# Mutations in a nanobody against a DUF3221 domain-containing protein

The target was a DUF3221 domain-containing protein from Bacillales.

Target sequence: MIENKKSKGINKRKIALVGFILLSTVIFLYKYNVKTSYFGVIEVKDLKQVNKEYIVTVEGDFGEKKSVFNQDDYLQIVEDEETREGNITEIWNRLSENKSFHVLLNSYDNRNQFKLEKVYID

Starting nanobody, numbered sequentially: EVQLLESGGGEVQPGGSLRLSCAASGFTISDSFMHWYRQAPGKQREWVSTILFGSEIYYAESVKGRFTISRDNAKNTLYLQMSSLRAEDTAVYYCARSGRRDPRDWVWGQGTLVTVKP

A model of the two together, with the target as the first chain:
């Protein structure tokens, strides 16, 4: 009887601890992925390839921002009213300094990341 | 002469609804990127929504599920249906066009004031 009460008390504390960890993890993941979207026109200010990273510097109403891509990063490319998913390398030569594009851009403020999600290259 | 003229602004209570209209002349709205922006007192102008020539639509996160952008090509008119309005939606709302072939070719309306009473 007494040992069963201690065992039930310990099990309840373990269940409460697991529940707390799960809730904390869900809250963290939610905050980590919070984003603010912008649709508009940007101007390409700079294009750099450093090792395997492709860095696009753009300017819009929000000021100047950098979006970093590697070989595993994809974006949506709109060409001739058709949208497809592709790598930045597929359009790298179409991006030029001082050229403007309509884009969908996401800012992930909780991880200080800016991402070109969609580029209209018509 | 390219022009955009907004209308439909006014005062509304929290939770209320308004429909904004933007009459376009001098161009065909179905051939352009059409946008709604807003500017609250003392703040920078903020993107609200965009409708594309292929009817693809985007919304700012703050208005998703509450605002609906649409257009009537026969009337050459853009609309913004606003519902579940909140105090933070108080702003001057602007209609805008950006050129399909020249993204730097922008035209702006004069704006229409929307006030959500606290």
């Amino acid at each position: 009887m007494i040992e069963n009460k201690k065992s039930k008390g310990i099990n309840k504390r373990k269940i409460a601890l697991v529940g707390f960890i799960l809730l904390s993890t869900v809250i963290f993941l939610y905050k980590y992925n919070v984003k603010t979207s912008y649709f508009g026109v940007i101007e390409v200010k700079d294009l750099k390839q450093v090792n395997k990273e492709y860095i696009v510097t753009v300017e819009g109403d929000f000021g100047e921002k950098k979006s970093v891509f590697n070989q595993d990063d994809y974006l949506q490319i709109v060409e001739d009213e058709e949208t497809r998913e592709g790598n930045i390398t597929e359009i790298w030569n179409r991006l030029s300094e001082n050229k403007s594009f309509h884009v969908l851009l996401n800012s992930y403020d909780n991880r200080n990341q800016f991402k070109l999600e969609k580029v209209y290259i018509d | 002469e390219v022009q955009l003229l907004e209308s439909g602004g006014g005062e509304v209570q929290p939770g209320g609804s308004l429909r904004l209209s933007c009459a376009a002349s001098g161009f065909t709205i179905s051939d352009s990127f059409m946008h709604w922006y807003r500017q609250a007192p003392g703040k920078q102008r903020e993107w609200v929504s965009t409708i594309l020539f292929g009817s693809e639509i985007y919304y700012a996160e703050s208005v998703k599920g509450r605002f609906t952008i649409s257009r009537d090509n026969a009337k050459n008119t853009l609309y913004l249906q606003m519902s579940s309005l909140r105090a933070e939606d108080t702003a001057v709302y602007y209609c805008a066009r950006s050129g399909r072939r020249d993204p730097r070719d922008w035209v702006w309306g004069q704006g229409t004031l929307v006030t959500v009473k606290p």

All structures and outcomes below were computed rather than measured, and remain likely but unverified predictions.

## The three CDRs and the target's strands

Under Glu56Phe/Pro103Gln, predicted affinity fell sharply from that of the starting design, the initial reference. In CDR2, Glu56 had formed a salt bridge with target Lys118 and a hydrogen bond to target Tyr120. In CDR3, Pro103 had rested against target Val41, Ser100, Phe101 and His102. The variant could not be placed reliably, leaving each mutation's share of the loss unknown.

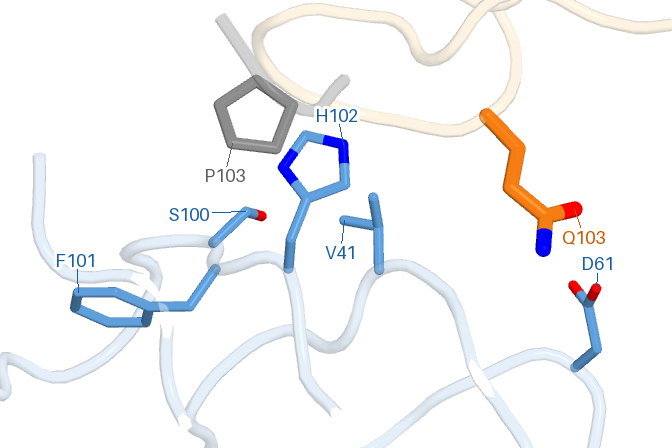
Pro103Gln laid onto the earlier pose, with the old side chain gray, the new one orange, and target Val41, Ser100, Phe101 and His102 blue. Throughout, dashed lines are the polar contacts of just the one model drawn; some don't hold up in repeat predictions, and the text doesn't count them.

The CDR1 variant Phe33Ser gave a loss of predicted affinity. Phe33 had packed against target Phe39, His102 and Tyr120, whereas serine made no lasting contact, probably being too short to reach these rings.

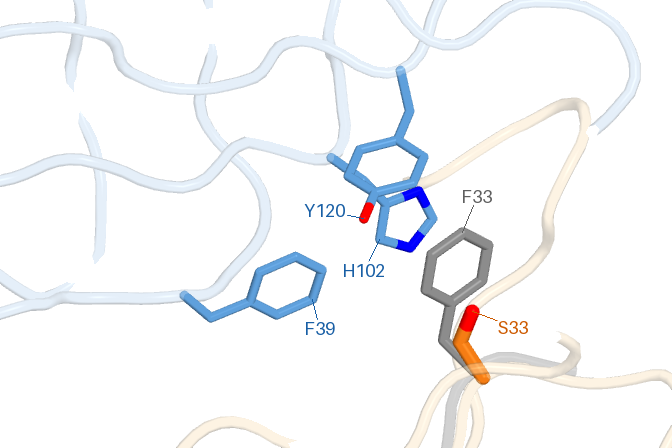
Phe33Ser with target Phe39, His102 and Tyr120.

Phe33Tyr/Arg104Glu was predicted to bind more strongly and became the reference. Tyr33 kept the aromatic packing of Phe33. In CDR3, Glu104 lay against target Ser100 as arginine had, and added a hydrogen bond to it, for which a carboxylate is a good acceptor. That bond may have helped, but neither mutation was tested alone.

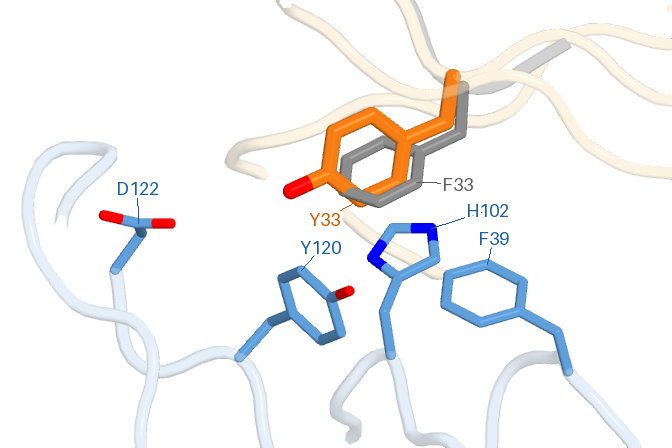
Phe33Tyr with target Phe39, His102, Tyr120 and Asp122.

Ser98Thr, in CDR3, was a predicted improvement and was carried forward. Both residues hydrogen-bonded to target His102, so the contacts did not explain the gain. Threonine's extra methyl group may have steadied the hydroxyl in its bonding position.

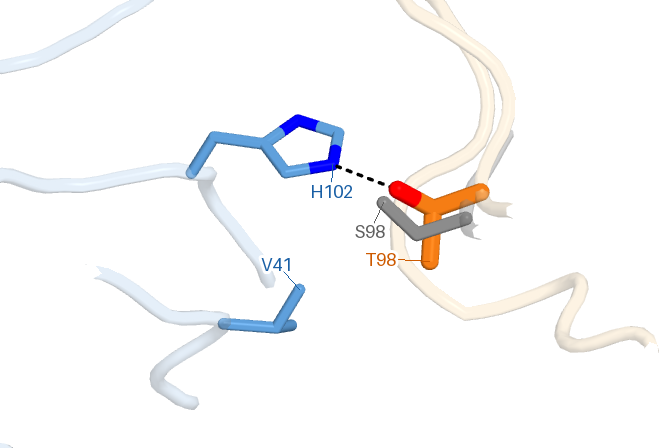
Ser98Thr with target Val41 and His102.

Under Tyr58Met, in CDR2, modelled affinity went down. Tyr58 had packed against target Phe39 and Leu104 and hydrogen-bonded to target Lys118 and Tyr120. Methionine kept only the contact with target Phe39, and binder Glu56 lost its hydrogen bond to target Tyr120. A flexible chain apparently covered this patch less well than a ring.

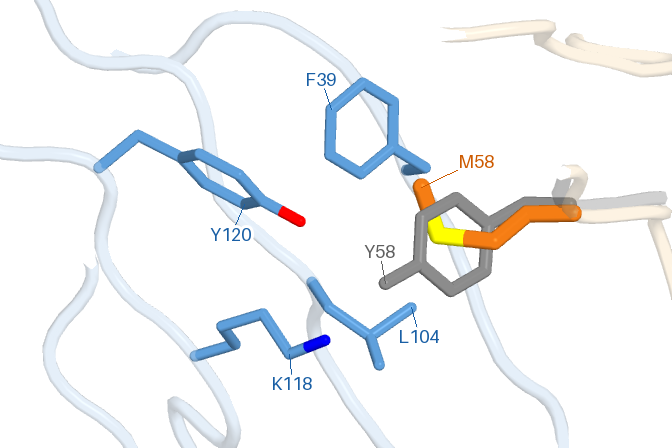
Tyr58Met with target Phe39, Leu104, Lys118 and Tyr120.

The variant Tyr33Val/Pro103Ala brought a large loss of predicted affinity. In the reference, Tyr33 met target His102 and Tyr120, while Pro103 covered target Val41 and Ser100 to His102. Shrinking both probably removed packing around target His102, although no dependable binding pose emerged to show this.

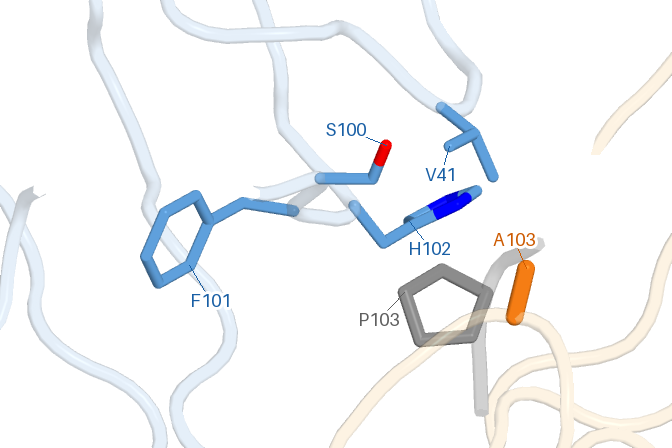
Pro103Ala with target Val41, Ser100, Phe101 and His102.

Pro103Gln alone was predicted to be a much weaker binder than the reference. Glutamine kept most of proline's partners and hydrogen-bonded to the backbone of target Phe101, but lost target Ser100. Elsewhere, binder Tyr37, Trp47 and Tyr58 gained contacts, while Glu56 lost its bond to target Tyr120. These scattered changes suggested a shifted fit, perhaps because proline's rigid ring had shaped CDR3.

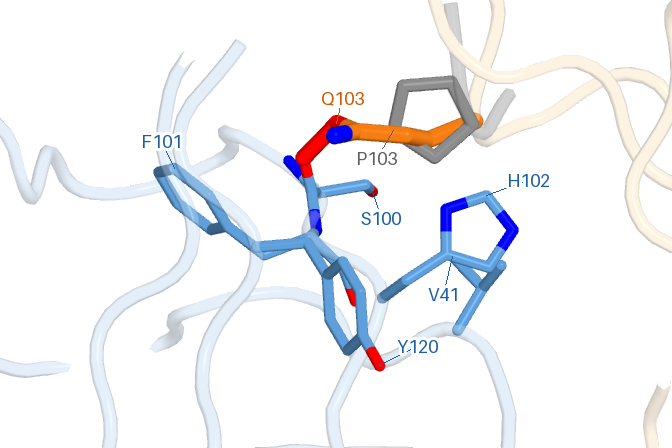
Pro103Gln with target Val41, Ser100, Phe101, His102 and Tyr120.

## CDR2, CDR3 and the target's charged residues

Leu52Ile/Glu56Met/Trp106Tyr was a predicted setback. Ile52 still met target Phe39 and Tyr120, and Tyr106 still met target Val41. Met56 leaned on target Tyr120 but gave up the hydrogen bond to it and the salt bridge with target Lys118. Binder Arg101 also lost its salt bridge with target Asp80. The missing charge pairs were a plausible cause, though the mutations were not separated.

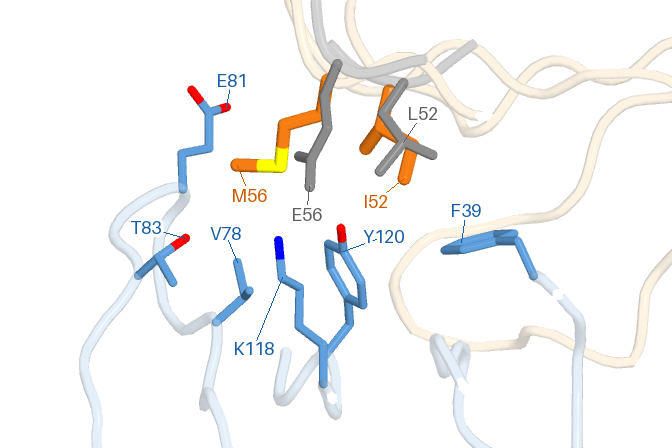
Glu56Met and Leu52Ile with target Phe39, Glu81, Lys118 and Tyr120.

Under Gly99Tyr, in CDR3, computed affinity held about steady, and the reference was retained. Both residues only grazed target His102, so the ring apparently found little to pack against. Neighbouring binder Arg100 gained a salt bridge with target Asp80 and a contact with target Asp122, without evident benefit.

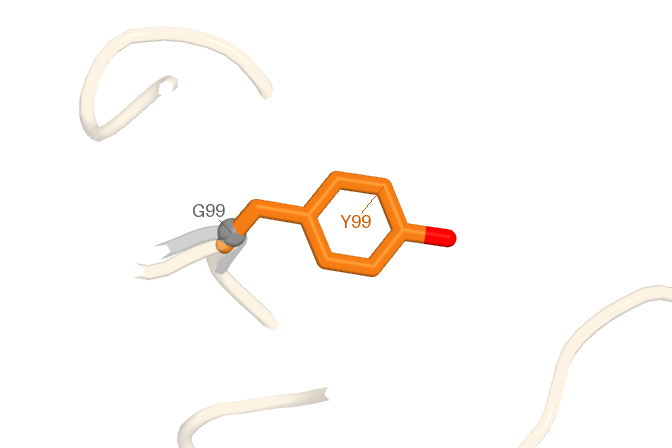
Gly99Tyr, with no target residue near enough to be drawn.

The CDR2 variant Phe53Thr/Gly54Arg/Tyr58Phe produced a gain in predicted affinity and became the reference. Phe53 had simply rested against target Glu81, a loop residue, whereas Thr53 hydrogen-bonded to it. Arg54 added packing and a salt bridge to the same glutamate, where glycine had made no stable contact, and binder Arg100 gave up its own bridge there. Phe58 kept target Phe39 and Leu104 but lost tyrosine's hydrogen bonds, and the bond from Glu56 to target Tyr120 also disappeared. Polar and positive partners probably suited the acidic loop, but the gain could be assigned only to the mutations together.

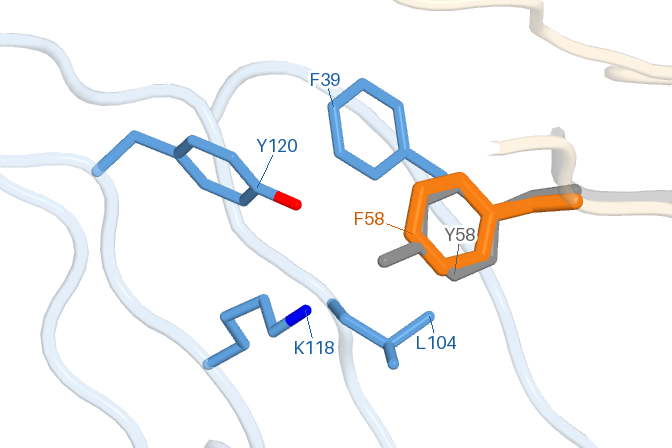
Tyr58Phe with target Phe39, Leu104, Lys118 and Tyr120.

## The surface around target Phe39 and His102

His35Val, in CDR1, was predicted to bind far more weakly than the reference. His35 had lain against target Phe39, and the variant had no reliable pose. A short, branched side chain presumably could not replace the contact between rings.

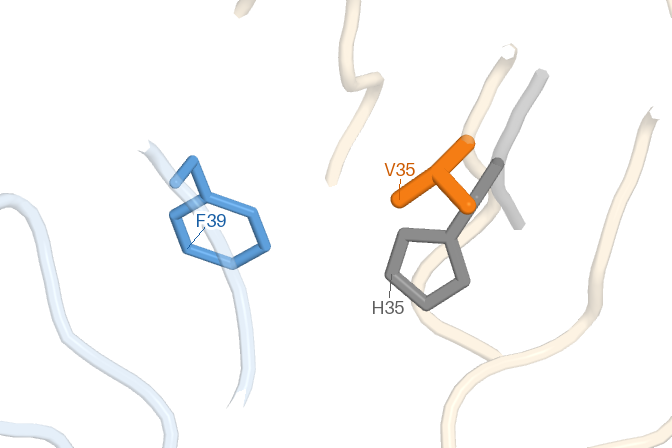
His35Val with target Phe39.

Phe58Ile/Glu104Tyr was a large predicted setback. Ile58 still touched target Phe39 and Leu104, and Tyr104 stayed against target Ser100, now hydrogen-bonding to its backbone. Binder Tyr33 and Leu52, however, both lost target Phe39, while Tyr37, Trp47 and Arg100 gained contacts. Disturbed packing around that target ring may have been responsible, and either mutation could have caused it.

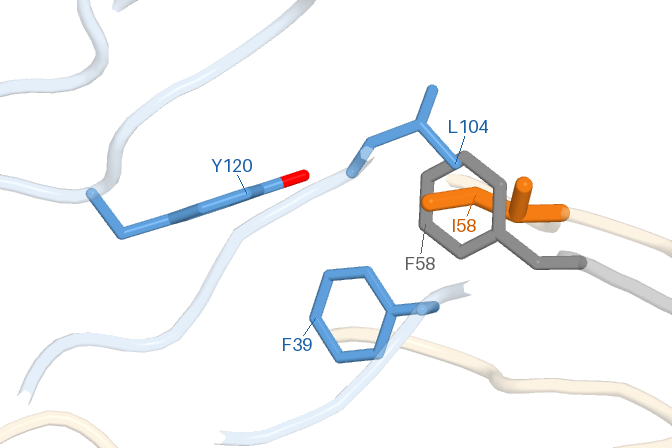
Phe58Ile with target Phe39, Leu104 and Tyr120.

Under Tyr33Arg, predicted affinity dropped steeply. Tyr33 had spanned target Phe39, His102 and Tyr120, whereas the arginine variant could not be positioned with confidence. Taken with the serine result, this suggested that the site needed an aromatic ring and that length alone was insufficient.

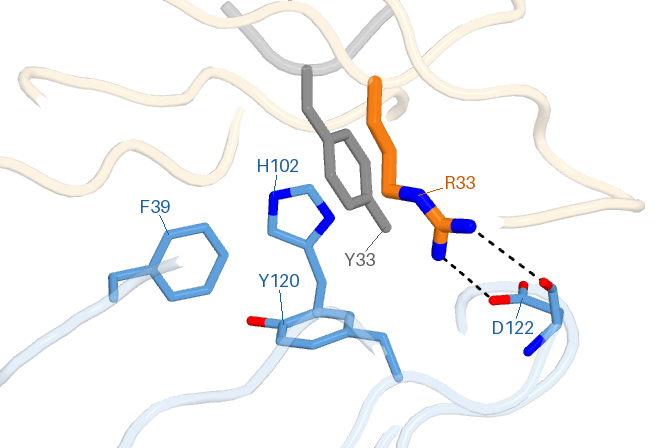
Tyr33Arg with target Phe39, His102, Tyr120 and Asp122.

The variant Pro103Asn showed a loss of predicted affinity. Asparagine retained target Val41, Ser100 and His102 and bonded to the backbone of that serine, but lost target Phe101. As with glutamine, a new hydrogen bond seemed not to make up for proline's shape and rigidity.

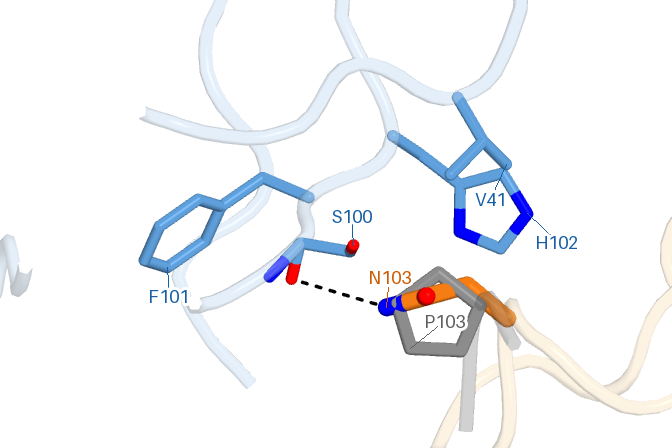
Pro103Asn with target Val41, Ser100, Phe101 and His102.

Tyr33Phe/Phe58Tyr was predicted to bind about as well as the reference and was not adopted. Both rings kept their packing partners, and Tyr58 regained hydrogen bonds to target Lys118 and Tyr120. The hydroxyl groups thus appeared to matter little, unless the two reversions had cancelling effects.

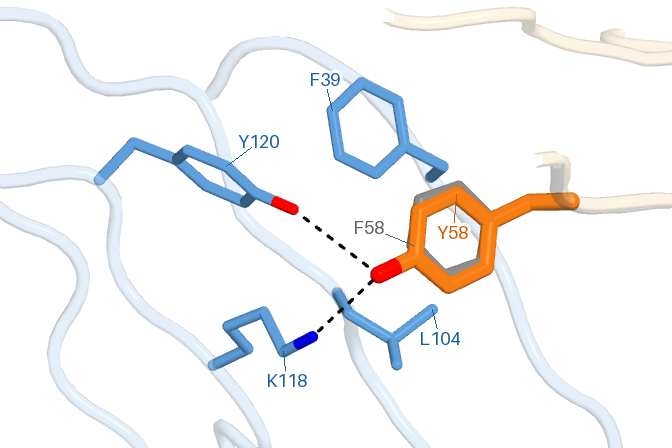
Phe58Tyr with target Phe39, Leu104, Lys118 and Tyr120.

His35Asn was a severe setback for predicted binding. It removed the ring that had met target Phe39, and no trustworthy pose was found. Asparagine can mimic some of histidine's hydrogen bonding, so its faring as poorly as valine pointed to the ring's size and shape.

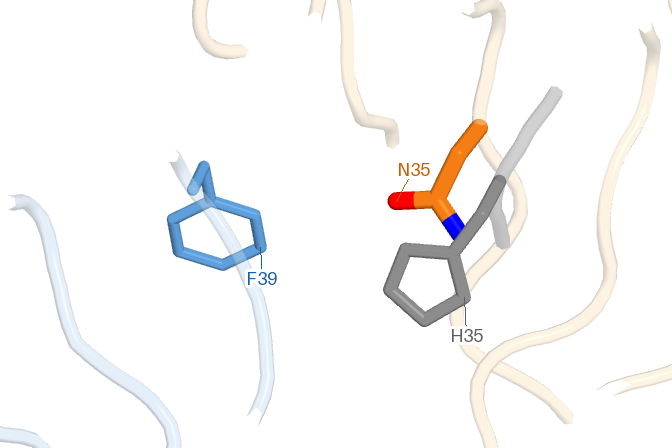
His35Asn with target Phe39.

Under Phe58Gln/Gly99Tyr, expected affinity declined. Gln58 lost the ring's packing against target Phe39 and only brushed target Leu104 and Lys118, while position 99 remained marginal at target His102. Binder Tyr33 also lost target Phe39 and Tyr120. Gly99Tyr had been neutral in an earlier reference, making the polar glutamine on a hydrophobic patch the likelier cause.

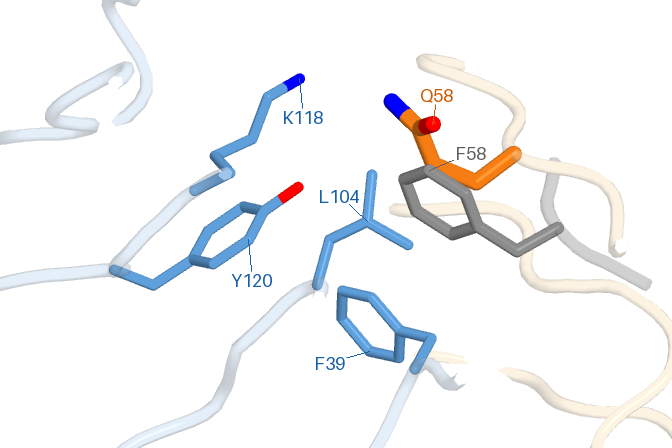
Phe58Gln with target Phe39, Leu104, Lys118 and Tyr120.

## The whole interface

The best design carried Phe33Tyr/Phe53Thr/Gly54Arg/Tyr58Phe/Ser98Thr/Arg104Glu. It was predicted to bind far better than the starting nanobody, with a confidently modelled interface.

Final sequence: EVQLLESGGGEVQPGGSLRLSCAASGFTISDSYMHWYRQAPGKQREWVSTILTRSEIFYAESVKGRFTISRDNAKNTLYLQMSSLRAEDTAVYYCARTGRRDPEDWVWGQGTLVTVKP

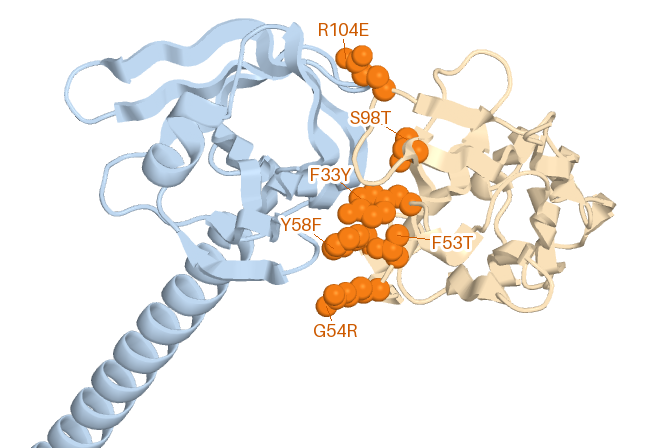
The final complex, with the target pale blue, the binder pale orange and side chains that differ from the start as orange spheres.

The predictions favored a binder that covered the strand surface around target Phe39, His102, Leu104 and Tyr120 with rings: phenylalanine or tyrosine at binder positions 33 and 58, and histidine at 35. Binder Trp47, Thr50 and Leu52 completed the packing around target Phe39. In CDR3, the predictions preferred proline at 103 against target Val41 and Ser100 to His102, and threonine over serine at 98 for bonding to target His102.

Around this core they favored complementary polar groups, although the evidence came only from combined mutations: Thr53 and Arg54 at target Glu81, Glu56 at target Lys118, and Glu104 at target Ser100. They argued against non-aromatic residues at 33, 35 and 58, and against replacing Pro103, even when the substitute added a hydrogen bond.